A glutamine in a loop, with a methionine on one side and a glycine and an asparagine on the other, is the landmark of this site. The target is a secretion system C-terminal sorting domain-containing protein from Flavivirga aquatica, and the binder is an antibody Fv. All structures and binding effects here are computed; none is measured.

Target sequence: MPNPVSNVGNLIIDASVNENQKITYAFYTMQGNITGPLKELNINKGCNQIIVDLASHSNFLSNTMYVLIVNGNGWTKSIQIVTNN

Starting design: VH: QVQLVQSGAEVKKPGSSVKVSCKASGGRFILNVISWVRQAPGQGLEWMGWIFPLVDKRNYAQKFQGRVIITADESSNTAYMELNSLKSEDTAVYYCAKKDIPLNPDPDSSNYDFKEIWGQGTMVTVSS VL: DIVLTQTPLSLPVSLGDQASISCRSSQSSLNDDDGNLLHWYLQKPGQSPKLLIYKTSNRASGVPDRFSGSGSGTDFTLKISRVEAEDLGVYFCSQDDAKGQSTFGAGTKLELK

In silico complex, binder last:
Amino acid sequence: MPNPVSNVGNLIIDASVNENQKITYAFYTMQGNITGPLKELNINKGCNQIIVDLASHSNFLSNTMYVLIVNGNGWTKSIQIVTNN
Amino acid sequence: QVQLVQSGAEVKKPGSSVKVSCKASGGRFILNVISWVRQAPGQGLEWMGWIFPLVDKRNYAQKFQGRVIITADESSNTAYMELNSLKSEDTAVYYCAKKDIPLNPDPDSSNYDFKEIWGQGTMVTVSS
Amino acid sequence: DIVLTQTPLSLPVSLGDQASISCRSSQSSLNDDDGNLLHWYLQKPGQSPKLLIYKTSNRASGVPDRFSGSGSGTDFTLKISRVEAEDLGVYFCSQDDAKGQSTFGAGTKLELK
Repeated sequence: MPNPVSNVGNLIIDASVNENQKITYAFYTMQGNITGPLKELNINKGCNQIIVDLASHSNFLSNTMYVLIVNGNGWTKSIQIVTNN
Repeated sequence: QVQLVQSGAEVKKPGSSVKVSCKASGGRFILNVISWVRQAPGQGLEWMGWIFPLVDKRNYAQKFQGRVIITADESSNTAYMELNSLKSEDTAVYYCAKKDIPLNPDPDSSNYDFKEIWGQGTMVTVSS
Repeated sequence: DIVLTQTPLSLPVSLGDQASISCRSSQSSLNDDDGNLLHWYLQKPGQSPKLLIYKTSNRASGVPDRFSGSGSGTDFTLKISRVEAEDLGVYFCSQDDAKGQSTFGAGTKLELK
């Protein structure tokens, strides 16, 4: 897993899934507290690109580490985010 | 019923180390934040640190930095807290606590985000 | 580091009384929509602590509605509308900060007169 990304611009997450499914994603503090909304997205069987606009997320504190967690049917991806505004 | 079961009481000499275990039942262990908190006899609660296995991160209270090591073993659903260079002031009950990460939508935010349970506590006595 | 100051340290009550416990933080936690990461716990005699209130005002699962939390900025309050025998014990406030540190207040002992 690559180490933290900055909170500038868009983050693109590739997901290949074997069935149509609803996924969720949200940001969390490193102590597991959700920050901002939990988002839902329907994705189709096959390859998908999930685009997350980090700059529009207003709940980030400066110089703070967060984790983005994407959860689908039987799988979870996580990405660490370091803010620097 | 989900529980955290901790290892049994220990008596230690000053300068030695103790390693307390905390075994979780059920759930997806990597999606939990495990915290360690101690309580000296007749005293309040003192946070020691946490581990978040999903992202392989941990953090320690400044007071314990350099003396505490918190680890997790996903295959056994067990977290550990090791405290080194024990002093008589480290005599306390040591607790683990587990917070589940909320991953699904919650139309009622009051309960869904915070499932937190505590272990039974482990008495560690440090005496000469 | 955050310092939490609880008052009173001891609160004698009769059953059926309203009780109010204060927690003051040395730092304003947050001014965002996620609220403050200030939590309340009860430790009954001989038991482990149990979460009562999280993020200032949200009751944990199974916590009766006679418990309520409120506050903003640096000042937070836990209220019990009608104290019952099972409510006796020590109440702690706790706060998480943005650097991943946590702290507890010194506790308030709720006890019978």

The prefixes H: and L: mark the antibody's heavy and light chains, and unprefixed residues are the target's. Numbering runs sequentially along each chain, following no antibody scheme.

The landmark is Gln31. At the start it lies against H:Trp50 and hydrogen-bonds to L:Ser102, while H:Lys99 and L:Asp96 bond to nearby Asn33. Each variant is made from the best design so far and compared with it.

## Variant 1: CDR-L3 near Gln31

Changing L:Gln101 to Thr brings a predicted gain. Both side chains only graze Gln31, so local contacts do not explain it. Elsewhere, the backbone of H:Val55 gains a hydrogen bond to Gln80, which may reflect a small shift in pose. The threonine is carried forward.

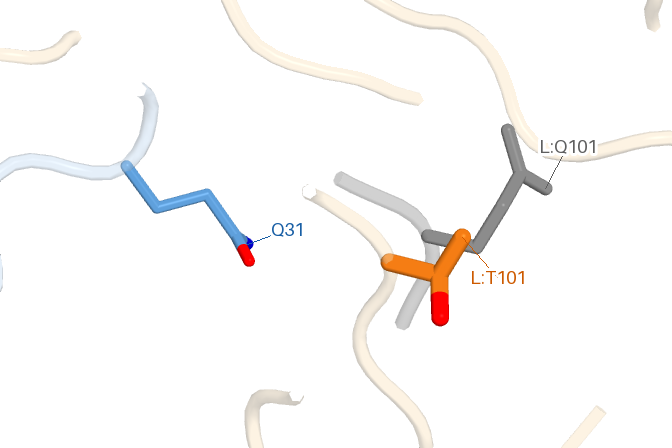
L:Gln101 to Thr beside Gln31, with the old side chain gray, the new one orange and the target blue. These views use one predicted model apiece and draw its polar contacts as dashes; some don't hold up in repeat predictions, and the text doesn't count them.

## Variant 2: CDR-L3 near Leu61

L:Ala98 to Ser is disfavored by the calculation. Alanine's methyl group rests against Leu61, in a target loop, whereas serine merely brushes Leu61 and Thr64. A hydroxyl is probably a poorer neighbor for leucine, and it finds no hydrogen bond in return. Alanine stays.

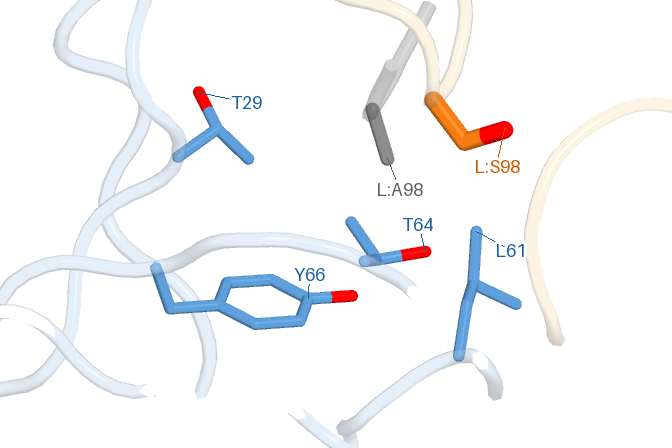
L:Ala98 to Ser, with Thr29, Leu61, Thr64 and Tyr66.

## Variant 3: a CDR-L3 hydroxyl

L:Ser102 to Thr is predicted to be harmless, with no benefit either. Both residues carry a hydroxyl and both hydrogen-bond to Gln31, so the added methyl seems to matter little. Serine is retained.

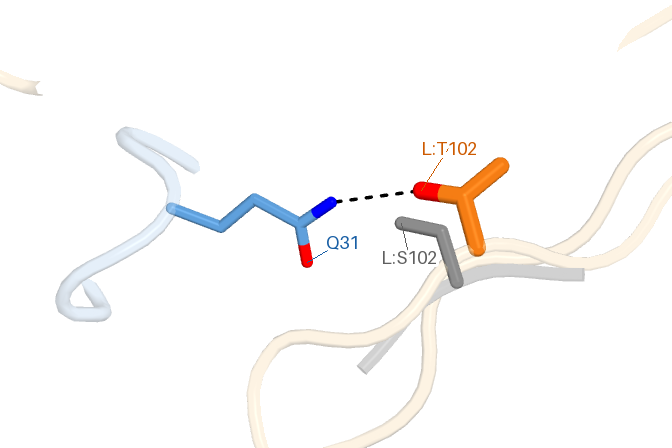
L:Ser102 to Thr next to Gln31.

## Variant 4: CDR-H2, CDR-L1 and CDR-L3

With H:Val55 to Ile, L:Asn31 to Leu, L:Asp32 to Phe and L:Thr101 to Phe, predicted affinity rises.

In CDR-H2, isoleucine keeps valine's contacts with the strand residues Val67 and Gln80, including the backbone hydrogen bond, and also reaches Met30. In CDR-L1, L:Phe32 lies against Thr29 and Thr35, where aspartate only skimmed Asn59. L:Leu31 has no lasting contact, and L:Phe101 remains at the fringe of Gln31. Meanwhile H:Leu54 picks up Thr76, but H:Phe52 loses Met30 and L:Asp34 no longer rests against Thr35.

Extra nonpolar contact is a plausible cause, though no single substitution can be credited. All four are carried forward.

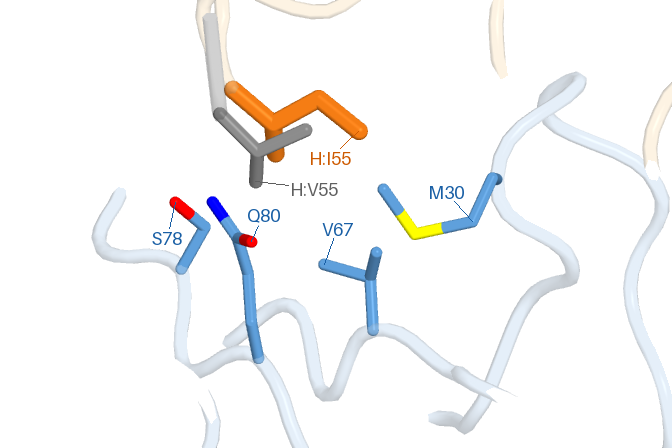
H:Val55 to Ile among Met30, Val67, Ser78 and Gln80.

## Variant 5: CDR-H3 and CDR-L1

Combining H:Pro102 to Ile, H:Asp106 to Phe, H:Tyr112 to Met and L:Asp33 to Trp gives a predicted loss.

H:Pro102 sits against Tyr28 and hydrogen-bonds to it through its backbone; isoleucine hardly reaches it. H:Tyr112 covers Ile34 and Leu38 and bonds to the Leu38 backbone, all of which methionine gives up. H:Asp106 and its replacement are both out of steady contact. Contacts from H:Leu31 to Thr76 and H:Pro105 to Glu40 also disappear.

The tryptophan does settle along Thr35, Gly36 and Pro37, bonding to the Gly36 backbone, but this apparently cannot offset the disruption of CDR-H3. The set is dropped.

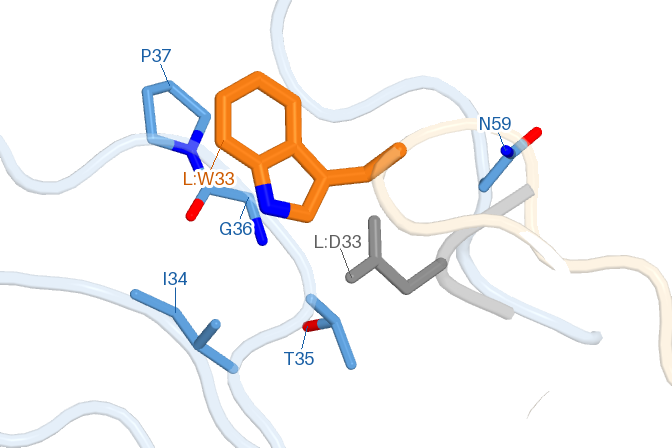
L:Asp33 to Trp, with Ile34, Thr35, Gly36, Pro37 and Asn59.

## Variant 6: CDR-H3 near Leu38

Predicted affinity holds steady for H:Asn104 to Lys. Asparagine grazes Leu38, and lysine grazes both Leu38 and Asn71. The new charge finds no partner, as might be expected at the rim of an interface. Asparagine remains.

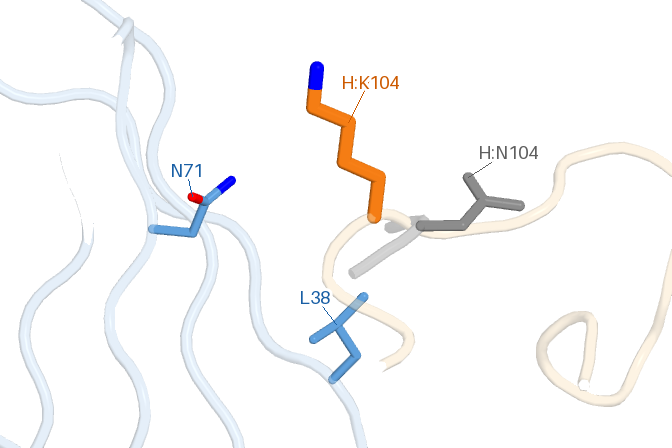
H:Asn104 to Lys near Leu38 and Asn71.

## Variant 7: CDR-H2 and both light-chain loops

H:Ile55 to Tyr, L:Phe32 to Asp, L:Ala98 to Glu and L:Gly100 to Pro together produce a large predicted loss. The complex can no longer be modelled reliably, so the new contacts are unknown.

Tyrosine may be too bulky for isoleucine's place among Met30, Val67 and Gln80. Aspartate removes the ring beside Thr29 and Thr35, glutamate brings charge near Leu61, and proline restricts a flexible glycine position near Gln31. Any of these could contribute, and none is kept.

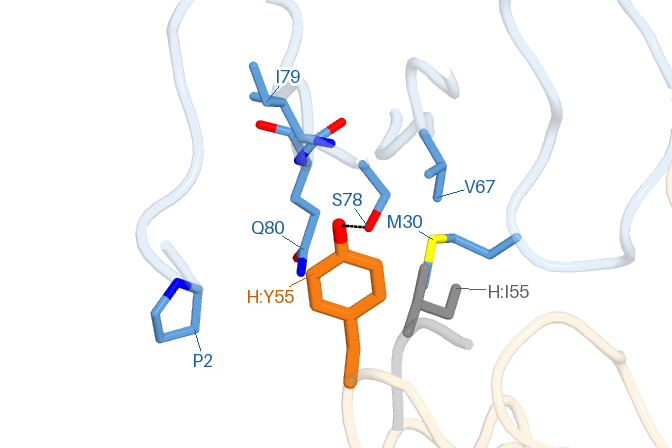
H:Ile55 to Tyr, with target residues including Met30, Val67, Ser78 and Gln80.

## Variant 8: the CDR-L3 hydroxyl again

In the current background, L:Ser102 to Thr makes no appreciable predicted difference. The hydrogen bond to Gln31 persists, again suggesting that either small hydroxyl residue serves. The design keeps serine.

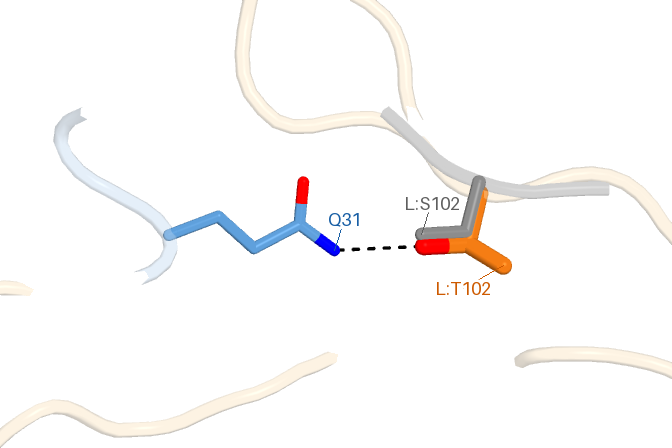
L:Ser102 to Thr alongside Gln31.

## Variant 9: all three heavy-chain loops and CDR-L3

The calculation strongly disfavors the combination of H:Arg28 to Ser, H:Ile55 to Leu, H:Lys99 to Arg and L:Asp96 to Glu.

The short serine loses arginine's hydrogen bond to Thr76, and H:Leu31 and H:Leu54 also leave that residue. H:Leu55 has the same neighbors as isoleucine but lacks the backbone bond to Gln80. H:Arg99 holds the Gln31 backbone and releases Asn33, while L:Glu96 keeps its Asn33 bond and leans on Gln31. L:Lys99 loses its bond to Thr64.

Even conservative substitutions can apparently loosen several anchors when made together, though the blame cannot be divided. All are discarded.

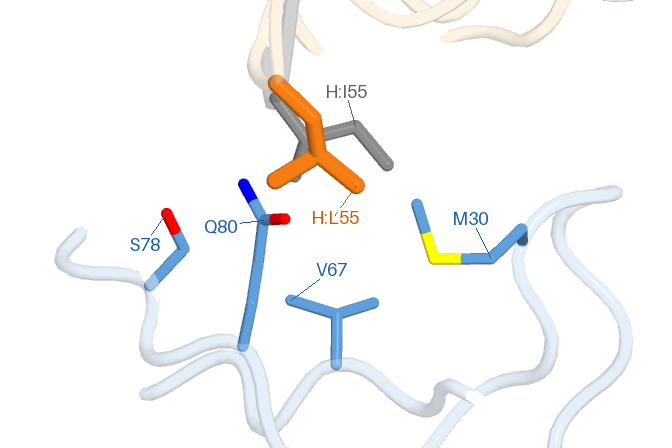
H:Ile55 to Leu, with Met30, Val67, Ser78 and Gln80.

## Variant 10: revisiting L:Phe101

L:Phe101 to Thr is neutral in the calculation. Either residue has only glancing contact with Gln31, and H:Ile55 slips away from Met30 at no evident cost. The phenylalanine therefore seems unnecessary for the predicted gain in variant 4, although it stays in the design.

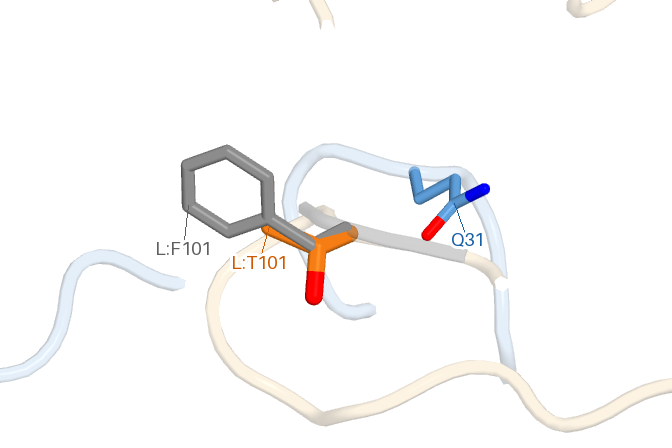
L:Phe101 to Thr near Gln31.

## Variant 11: CDR-H1 facing Gln31

H:Val33 to Leu is predicted to be harmful. Valine lightly touches Gln31 and Gly32; the longer leucine presses against Gln31, as L:Asp96 now does too. However, H:Ile55 loses Met30 and L:Lys99 loses its bond to Thr64. Added bulk at the center may nudge the partners apart elsewhere, so more local contact need not help. Valine stays.

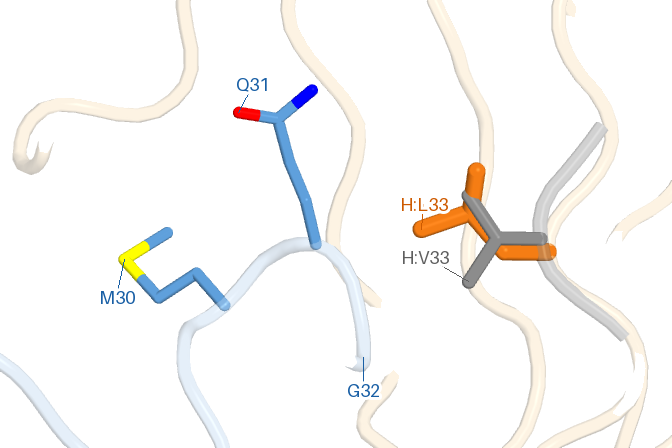
H:Val33 to Leu facing Met30, Gln31 and Gly32.

## Variant 12: a CDR-L3 aspartate

For L:Asp97 to Ser, the calculation shows neither gain nor loss. Both residues are only marginally in touch with Gln31, so the negative charge probably does little at the interface. Aspartate is left in place.

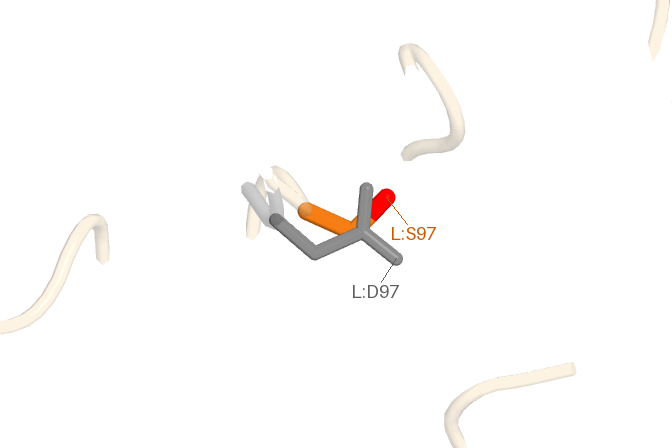
L:Asp97 to Ser, with no target residue close enough to be drawn.

## Variant 13: around Met30 to Asn33

Predicted affinity falls sharply with H:Trp50 to Gln, H:Phe114 to Tyr, L:Leu37 to Gln and L:Asp96 to Ile.

In CDR-H2, glutamine trades tryptophan's broad contact with Met30 and Gln31 for a hydrogen bond to the Gln31 backbone. The other three substitutions all retreat from Asn33: H:Tyr114 loses a faint contact, L:Gln37 loses leucine's close fit, and L:Ile96 cannot make aspartate's hydrogen bond. Bonds from H:Ile55 to Gln80, H:Lys99 to the Gln31 backbone and L:Lys99 to the Asn63 backbone vanish as well.

New contacts from H:Phe52, H:Asn59 and H:Tyr112 evidently do not compensate. The likely problem is dismantling the surroundings of the central loop, and the set is rejected.

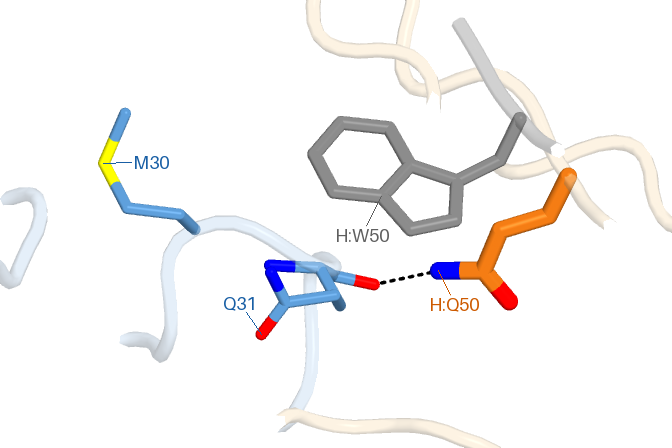
H:Trp50 to Gln beside Met30 and Gln31.

## Variant 14: two lysines and two other positions

H:Lys99 to Arg, H:Asn111 to Glu, L:Phe32 to Ser and L:Lys99 to Ser leave predicted affinity about level.

H:Arg99 gives up lysine's bonds to Gln31 and Asn33, and L:Ser99 gives up those to Asn63 and Thr64. L:Ser32 leaves Thr29 and Thr35 and only skims Asn59, while H:Glu111, like asparagine, has no steady partner. The H:Ile55 backbone bond to Gln80 also goes. In exchange, H:Arg28 bonds to Asn71 and L:Asp96 rests on Gln31.

The contacts do not readily explain such tolerance. It does caution against treating the lost bonds as essential, or blaming H:Arg99 alone for variant 9. Nothing is carried forward.

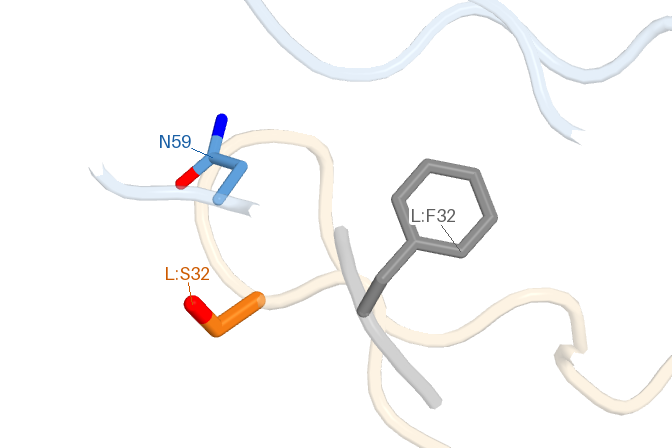
L:Phe32 to Ser near Asn59, with the old binder laid onto the new pose.

## Variant 15: an aromatic residue in CDR-L1

L:Phe32 to Trp has essentially no predicted effect. The larger ring leaves Thr29, stays with Thr35 and extends over Gly36 and Pro37, seemingly exchanging one patch for an equivalent one. Phenylalanine is retained.

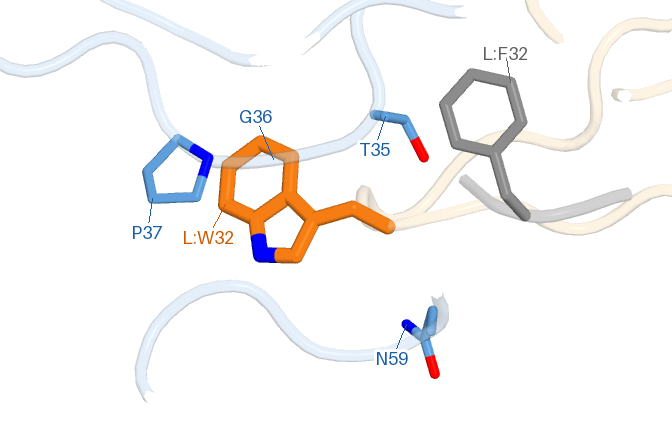
L:Phe32 to Trp with Thr35, Gly36, Pro37 and Asn59, the old binder laid onto the new pose.

## The resulting design

The best design overall is variant 4, which has a confidently modelled interface and a predicted gain over the start. Its net substitutions are H:Val55 to Ile, L:Asn31 to Leu, L:Asp32 to Phe and L:Gln101 to Phe.

Final design: VH: QVQLVQSGAEVKKPGSSVKVSCKASGGRFILNVISWVRQAPGQGLEWMGWIFPLIDKRNYAQKFQGRVIITADESSNTAYMELNSLKSEDTAVYYCAKKDIPLNPDPDSSNYDFKEIWGQGTMVTVSS VL: DIVLTQTPLSLPVSLGDQASISCRSSQSSLLFDDGNLLHWYLQKPGQSPKLLIYKTSNRASGVPDRFSGSGSGTDFTLKISRVEAEDLGVYFCSQDDAKGFSTFGAGTKLELK

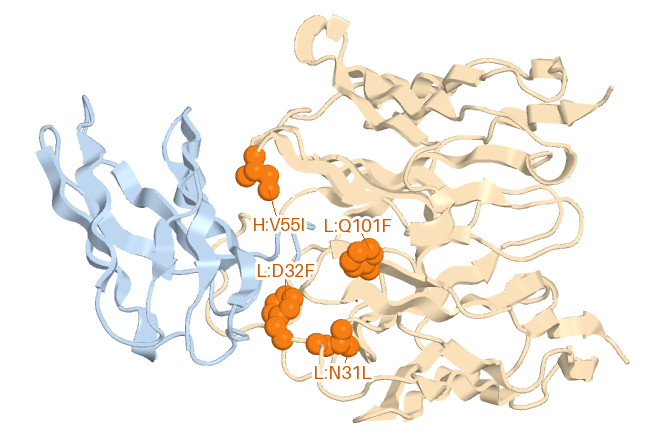
The whole final complex, with the target pale blue, the binder pale orange and side chains that differ from the start as orange spheres.

## What this target wants

The predictions favor a close fit around the loop from Met30 to Asn33. That means the broad ring of H:Trp50 against Met30 and Gln31, a small hydroxyl at L:102 for Gln31, and a hydrogen-bond acceptor at L:96, with L:Leu37 beside it, for Asn33. Both lysines at position 99 add hydrogen bonds, but appear replaceable in at least one combination.

On the flanks, they favor a branched aliphatic residue at H:55 against Val67 and Gln80, H:Arg28 reaching Thr76, H:Pro102 against Tyr28 and H:Tyr112 over Ile34 and Leu38. The evidence for these, as for H:Trp50, L:Leu37 and L:Asp96, comes from grouped substitutions and is less certain. Either phenylalanine or tryptophan suits L:32, and the peripheral positions H:104 and L:97 tolerate the changes tried. At L:101, threonine is favored over glutamine and about equals phenylalanine.

The calculations argue against enlarging H:Val33 to leucine, putting a polar group in place of L:Ala98, or giving up the established CDR-H3 and Asn33 contacts in exchange for new ones elsewhere.